The starting design is a nanobody directed at a PPC domain-containing protein from the Parcubacteria group.

Target sequence: MKHLLSNPWHEIVRFDRGEEAVAALAAFVKESNIRAGWIFAIGSADMVELSYYDTKKRAYARRTFREFLEVVGVSGNISWRSGEPALHLLGSFGRTDYSTVSGHIHSLQSAATLEVFIHKIDGELTRAQDSGTGLTLLQ

Starting nanobody: QVQLAESGGGLVQPGGSLRLSCSASGGLFGVFDLGWYRQAPGKQRELVASILGSWDGATNYADSVKGRFTISRDNVEKRVYLEMNNLKPEDTAVYYCNAYRAGKNYWGQGTQVTVSS

Predicted structure:
Amino acid sequence: MKHLLSNPWHEIVRFDRGEEAVAALAAFVKESNIRAGWIFAIGSADMVELSYYDTKKRAYARRTFREFLEVVGVSGNISWRSGEPALHLLGSFGRTDYSTVSGHIHSLQSAATLEVFIHKIDGELTRAQDSGTGLTLLQ
Amino acid sequence: QVQLAESGGGLVQPGGSLRLSCSASGGLFGVFDLGWYRQAPGKQRELVASILGSWDGATNYADSVKGRFTISRDNVEKRVYLEMNNLKPEDTAVYYCNAYRAGKNYWGQGTQVTVSS
């Protein structure tokens, strides 16, 4: 992971070929003490692990895609849960046939480059599990 | 690299309770999916319970243990727990702590649980 720009409001980082972004961003957010923010990214991936929440089962269905993918976009936020960063990331990924796969991102490996823009919010956001929905919600 | 160590196994009577603990070292603990698996003699290792390391921390249980077992994690202390209540002879197995991330699994060495009258 390369640090390209840092100021009071923004952190810009780049991932190179073969680097897994989600764990590295979580570590960076923790080390930099970023308590709230937005994450946006574009680039390419050769592996993404996606899920969706099945409300009937109250569980996630998860799938790994191991292929070249255009990262059309990652949208997410930064909060904290139980003393650790909680990165809530969703994305859309273009396949070589121009079809798209989308969902919650659990892991994402850069194929050539992944450009990540972090907008820092002055303040703190936390998450906790909601008994009514079974989801871990912003508080 | 993650290293895992289980404790809390032992011999217990049917209907009894045990609490398993697993300590972890290395890595950013909060991003790992954590779980407990078990393996009885002559059987394949099976999932007992899991707790996700994603932003939501969702839990999942094998049907055979729902309502009797509870998984939890402490990200500050880097521990995962399994509370086992109303234990039955069929719960007898070696219990393994597991951590999963991005296609990689890390395993503890296991702790024996024996439920016998």

Residues are numbered sequentially along each chain, not by an antibody scheme. Every structure and outcome described here is a computed prediction, and no binding has been measured.

The nanobody meets the target with all three CDR loops. In CDR1, L28 and V31 rest on a target helix bearing A23, A26 and A27, while D33 forms a salt bridge with target R62. CDR2 lies across the target's strands, with W55 against Y60, A86, L87, H88 and H104, and with D56 and A58 also on Y60. In CDR3, Y100 hydrogen-bonds to target E49, and R101 pairs with target E20. Framework residue N75 touches target E84.

Each candidate is built on the best design so far, the incumbent, and compared with it. Replacements always name nanobody residues.

## Candidate 1: Y100V

Set against the incumbent, the Y100V variant is predicted to bind far more weakly. The tyrosine lies against target E49 and hydrogen-bonds to it, whereas valine is short and has no polar group for a carboxylate. The variant cannot be placed on the target with confidence, which suggests that this CDR3 contact matters. Y100 stays.

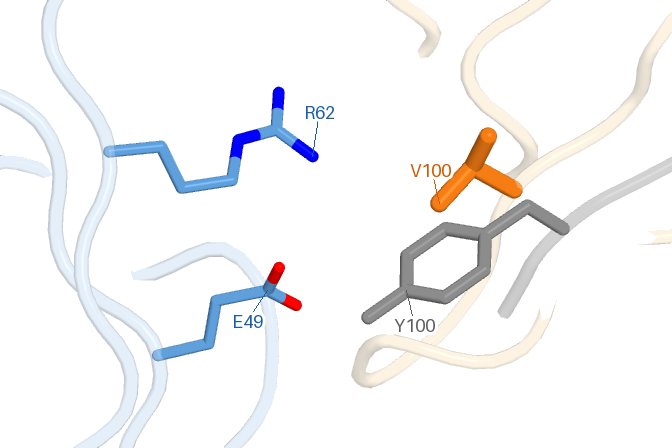
Y100V beside target E49 and R62, with the old side chain in gray, the new one in orange and target residues in blue. Dashes in these pictures mark polar contacts in a single prediction; only those that persist from model to model count as bonds in the text.

## Candidate 2: R101H

Checked in silico, R101H looks like an upgrade. Arginine makes a salt bridge with target E20 and a hydrogen bond to the backbone of H106. Histidine gives these up, but hydrogen-bonds to E20 and packs against both E20 and V22. The nanobody's A102 also settles onto E20. A compact polar ring may suit this spot beside the helix better than a long, flexible cation. This candidate becomes the incumbent.

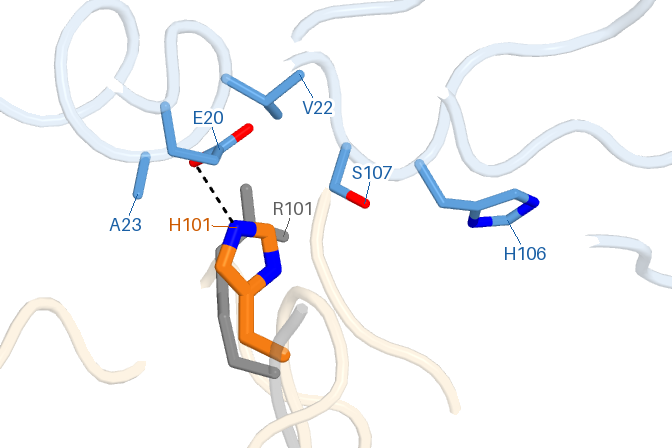
R101H with target E20, V22, A23, H106 and S107.

## Candidate 3: L28H/Y100W

For binding to the target, L28H/Y100W is predicted to be harmful. H28 touches target A23 and A27, where leucine covers A26 and A27. W100 still leans on target E49 but lacks the tyrosine's hydrogen bond. That lost bond is a plausible cause, although the effects of the two replacements cannot be separated. Neither is kept.

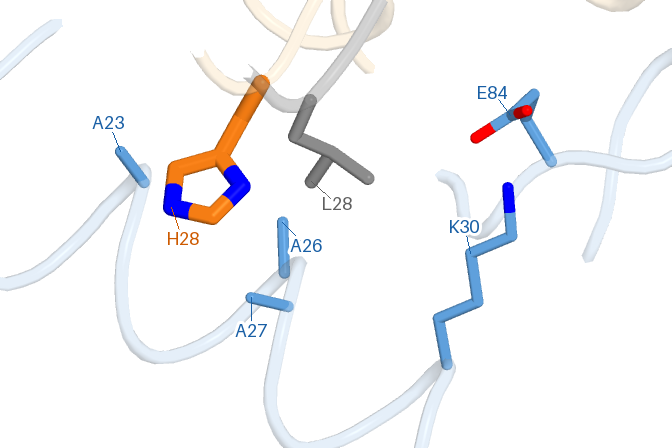
L28H with target A23, A26, A27, K30 and E84.

## Candidate 4: L52Y

The computed reading of L52Y is that it probably makes no real difference to affinity. Leucine only grazes target R62, while tyrosine reaches Y60, R62 and H106. The added contact brings no evident benefit, for reasons the contacts do not reveal, and the incumbent keeps L52.

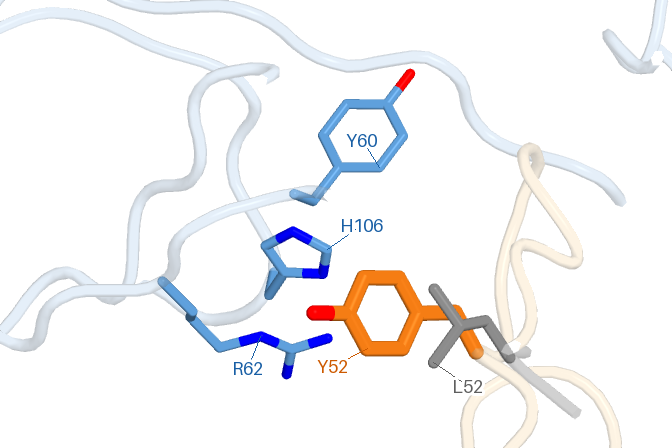
L52Y with target Y60, R62 and H106.

## Candidate 5: G53L/W55Y

With G53L/W55Y, the nanobody ends up binding far worse in the prediction. In the incumbent, G53 brushes target R81 and W55 lies on Y60, A86, H88 and H104. The variant has no reliable pose to compare. Leucine might crowd the loop or forbid a backbone shape that glycine allows, or the smaller ring at 55 might fit poorly. This pair alone cannot say which, and it is dropped.

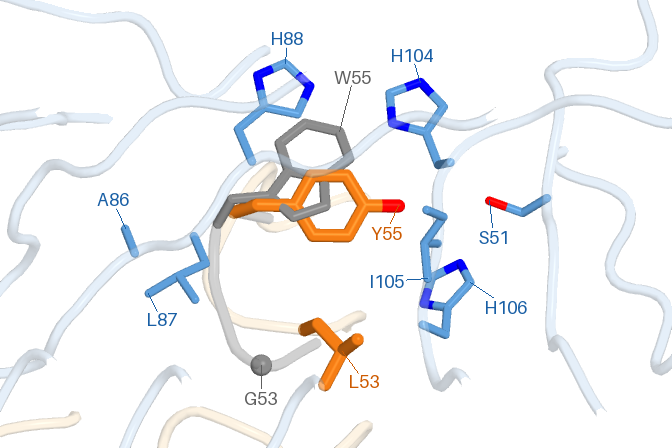
G53L/W55Y with target S51, A86, L87, H88, H104, I105 and H106.

## Candidate 6: L52F

The L52F variant and the incumbent are predicted to bind about equally well. Phenylalanine extends leucine's faint touch on target R62 into packing against Y60, R62 and H106, just as tyrosine does. Position 52 thus appears to tolerate a ring, with or without a hydroxyl, but not to reward it. Leucine remains.

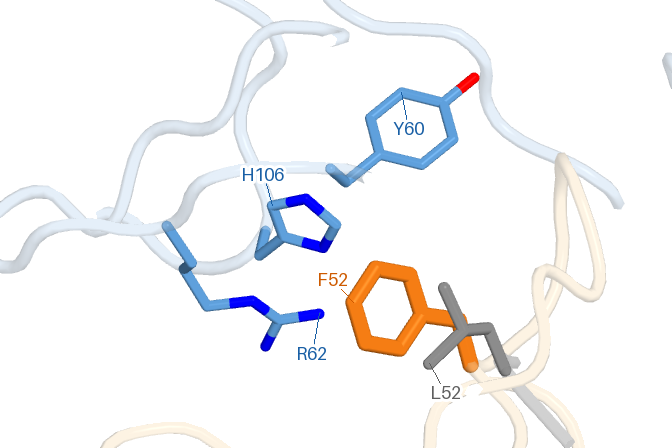
L52F with target Y60, R62 and H106.

## Candidate 7: L28K/S54W

In silico, L28K/S54W looks like a downgrade. K28 trades target A26 for A23 while staying on A27. Position 54 loses a backbone hydrogen bond to target R81, and its tryptophan instead packs on Y60, H104 and H106, hydrogen-bonding to the last. The nanobody's D56 gains a hydrogen bond to target T136, but its H101 leaves V22 and its A102 leaves E20. The gains in CDR2 may come at the expense of CDR3, though either replacement could be responsible. Both are discarded.

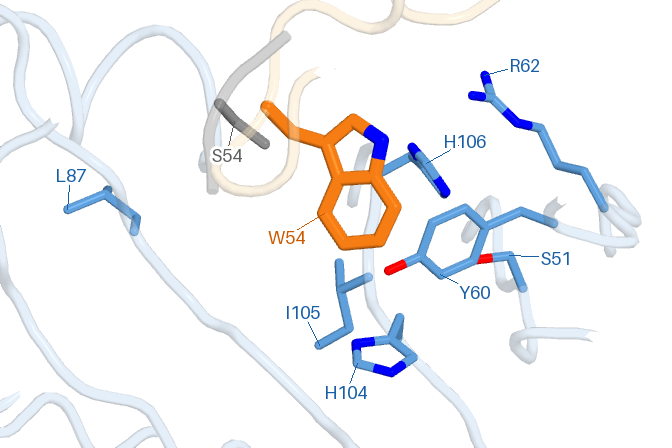
S54W with target S51, Y60, R62, L87, H104, I105 and H106.

## Candidate 8: Y100T

Y100T is computed to be detrimental to binding. Threonine has a hydroxyl, but apparently holds it too near the backbone to reach target E49 as tyrosine does, and it makes no stable contact with the target. A new backbone hydrogen bond from the nanobody's G30 to target E84 does not compensate. Y100 is retained.

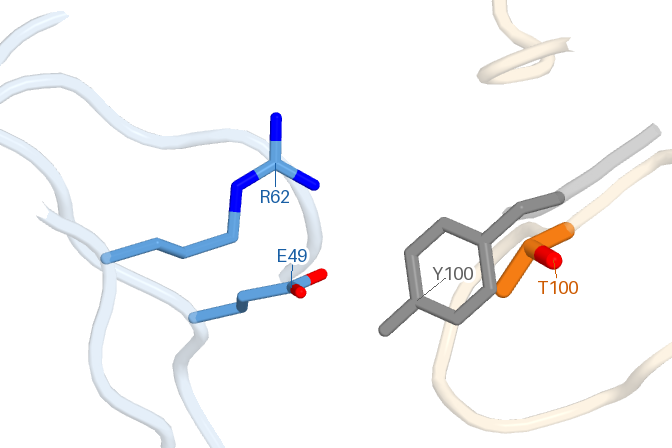
Y100T with target E49 and R62.

## Candidate 9: D56V

The likely result of D56V, as modelled, is a loss in affinity. Aspartate and valine both pack on target Y60, so the contacts do not explain the decline. Simply exchanging the charge for a small hydrophobic group does not appear to help, and the incumbent stands.

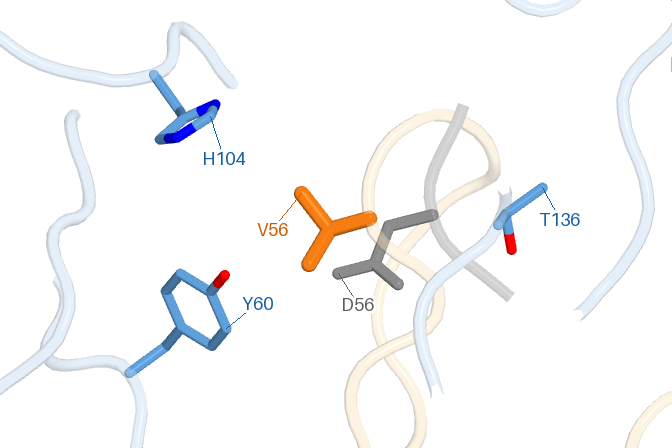
D56V with target Y60, H104 and T136.

## Candidate 10: V31W

As for V31W, the nanobody is expected to bind less well. Valine sits on target A23, whereas tryptophan moves over to V22, A26 and L87. The nanobody's W55 gains a backbone hydrogen bond to target R81, but its L28 comes off A26 and its H101 off V22. The indole seems to take over surface that other nanobody residues already cover. V31 stays.

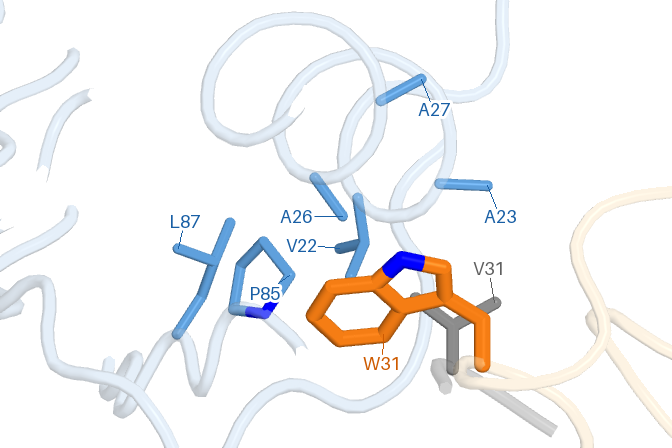
V31W with target V22, A23, A26, A27, P85 and L87.

## Candidate 11: V31F

Relative to the incumbent, the V31F variant has weaker predicted binding. Phenylalanine gives up valine's contact with target A23 and finds no lasting substitute, and the nanobody's L28 again loses target A26. Both aromatic replacements therefore suggest that a small side chain at 31 lets CDR1 sit properly on the helix. Valine is kept.

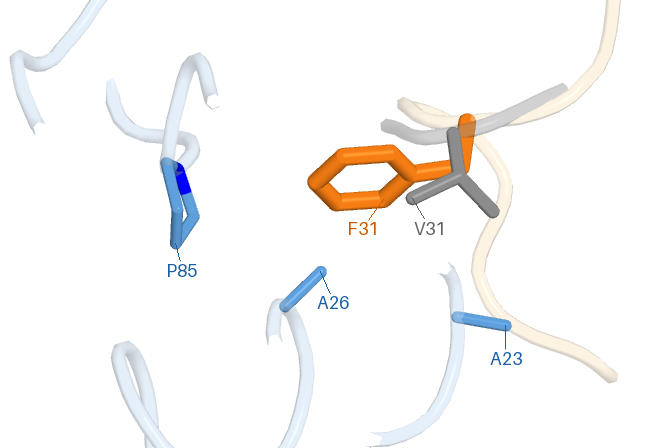
V31F with target A23, A26 and P85.

## Candidate 12: D56F/G57Y

Assessed by computation, D56F/G57Y looks like an improvement. Where aspartate packs only on target Y60, F56 lies against Y60, H104 and H106, and its backbone hydrogen-bonds to T136. G57 merely skims target R81, Q129 and T136, while Y57 packs on R81. Phenylalanine can span a cluster of target rings beyond valine's reach, and a tyrosine face is a good partner for arginine. Either may contribute, since neither is tested alone. The pair enters the incumbent.

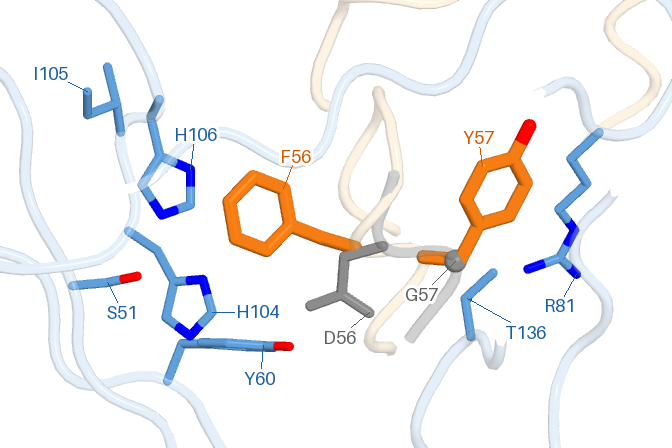
D56F/G57Y with target S51, Y60, R81, H104, I105, H106 and T136.

## Candidate 13: A58P

For predicted binding, A58P is severely harmful. Proline touches target Y60 just as alanine does, but the nanobody's F56 loses target H104 and H106, and its W55 loses a backbone hydrogen bond to T136. A backbone bond gained between nanobody G30 and target E84 is little recompense. Proline restricts the backbone and removes an amide hydrogen, so it probably distorts CDR2. A58 remains.

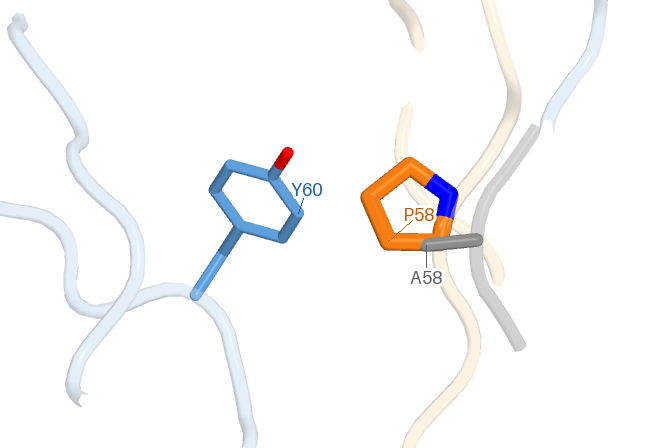
A58P beside target Y60.

## Candidate 14: W55Y

The prediction for W55Y reads as a probable gain in affinity. Tryptophan packs on target A86, L87, H88 and H104. Tyrosine keeps A86, H88 and the backbone bond to T136, gives up L87 and H104, reaches R127 and adds a hydrogen bond to H88. The nanobody's S54 also bonds to the backbone of target P85. A slimmer ring with a polar tip seems to suit this partly polar patch, and it joins the incumbent. The result casts suspicion on G53L in candidate 5, although positions 56 and 57 have changed since then.

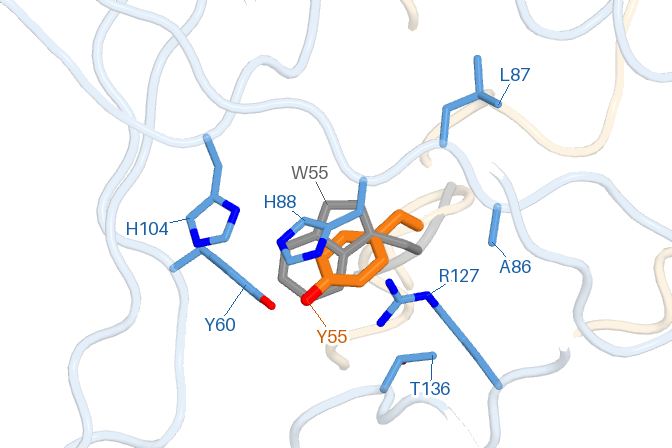
W55Y with target Y60, A86, L87, H88, H104, R127 and T136.

## Candidate 15: Y100N

With Y100N, the modelled nanobody ends up binding worse. Asparagine can donate a hydrogen bond, yet it loses target E49 and holds no other target residue steadily. The nanobody's Y55 also slips off target A86. As with threonine, polarity without tyrosine's length seems insufficient, and Y100 stays.

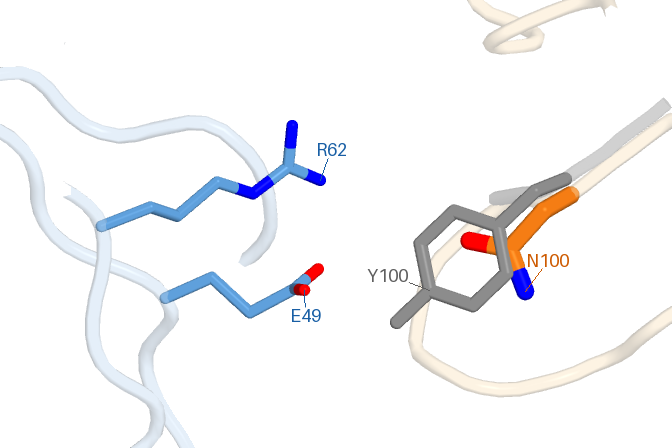
Y100N with target E49 and R62.

## Candidate 16: Y55H/A102Q

Compared with the incumbent, the Y55H/A102Q variant is predicted to bind much more weakly. No trustworthy pose emerges. Histidine may be too short to reproduce tyrosine's contacts with target A86, H88 and R127, or glutamine may crowd the place where alanine meets target E20. The blame cannot be apportioned, and neither replacement goes forward.

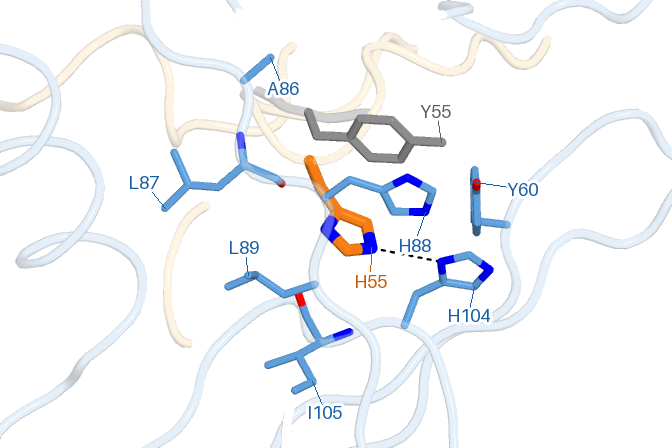
Y55H with target Y60, A86, L87, H88, L89, H104 and I105.

## Candidate 17: L28Y

Examined in silico, L28Y looks like an upgrade. Leucine at this stage touches target A23 and A27. Tyrosine lies along A26, A27 and K30 and extends to E84, with which it forms a hydrogen bond. Alanines leave a low, nonpolar surface on the helix that plausibly accommodates a flat ring, while the hydroxyl can reach a carboxylate beyond it. This candidate becomes the incumbent.

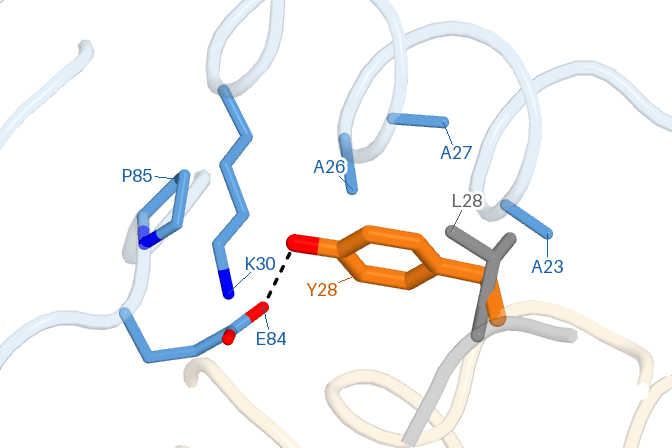
L28Y with target A23, A26, A27, K30, E84 and P85.

## Candidate 18: Y55K

Y55K is predicted to be very damaging to binding. Lysine touches the same target residues as tyrosine does in the incumbent: A86, L87, H88 and R127. However, the hydrogen bond to H88 disappears, as does the one from nanobody S54 to target P85. Gains of a backbone bond to target T136, and of contact between nanobody H101 and target S107, do not offset this. A flexible cation is probably a poor substitute for a ring, particularly beside R127. Y55 is kept.

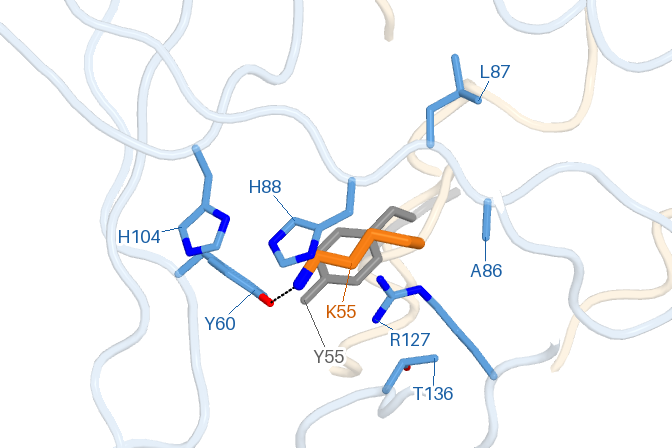
Y55K with target Y60, A86, L87, H88, H104, R127 and T136.

## What the predictions favor

The best design is candidate 17, which carries L28Y/W55Y/D56F/G57Y/R101H. Its interface is modelled with confidence, and it is predicted to bind far better than the starting nanobody.

Final sequence: QVQLAESGGGLVQPGGSLRLSCSASGGYFGVFDLGWYRQAPGKQRELVASILGSYFYATNYADSVKGRFTISRDNVEKRVYLEMNNLKPEDTAVYYCNAYHAGKNYWGQGTQVTVSS

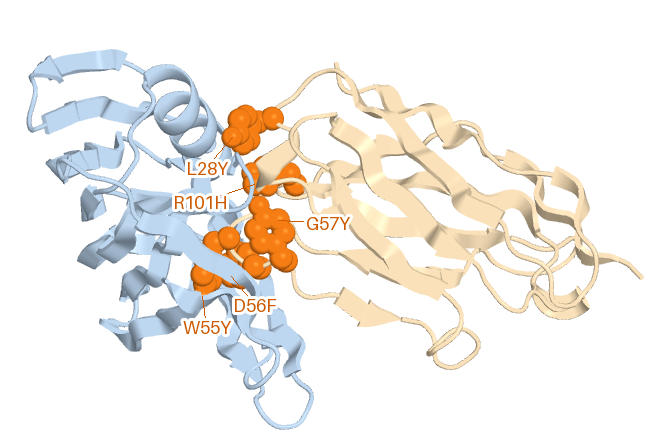
The final complex, with the target in pale blue, the nanobody in pale orange and side chains that differ from the start as orange spheres.

The predictions favor rings that combine packing with a well-placed hydrogen bond. On the nanobody, this means tyrosine at 28 for the target's helix and E84, tyrosine at 55 for H88, tyrosine at 100 for E49, and histidine at 101 for E20 and V22. F56 and Y57 are favored as a pair, covering the target's Y60, H104, H106 and R81. The salt bridge from nanobody D33 to target R62 is present in both the starting and final designs, but its contribution is untested.

Between these anchors, the predictions favor keeping the small V31 and A58, and more tentatively G53, S54 and A102, which are only replaced in combination. They argue against aromatic bulk at 31, proline at 58, lysine at 55 and short side chains at 100, while a ring at 52 is neutral. Additional contact is not enough in itself: this target appears to want side chains that reach their partners without dislodging the rest of the interface.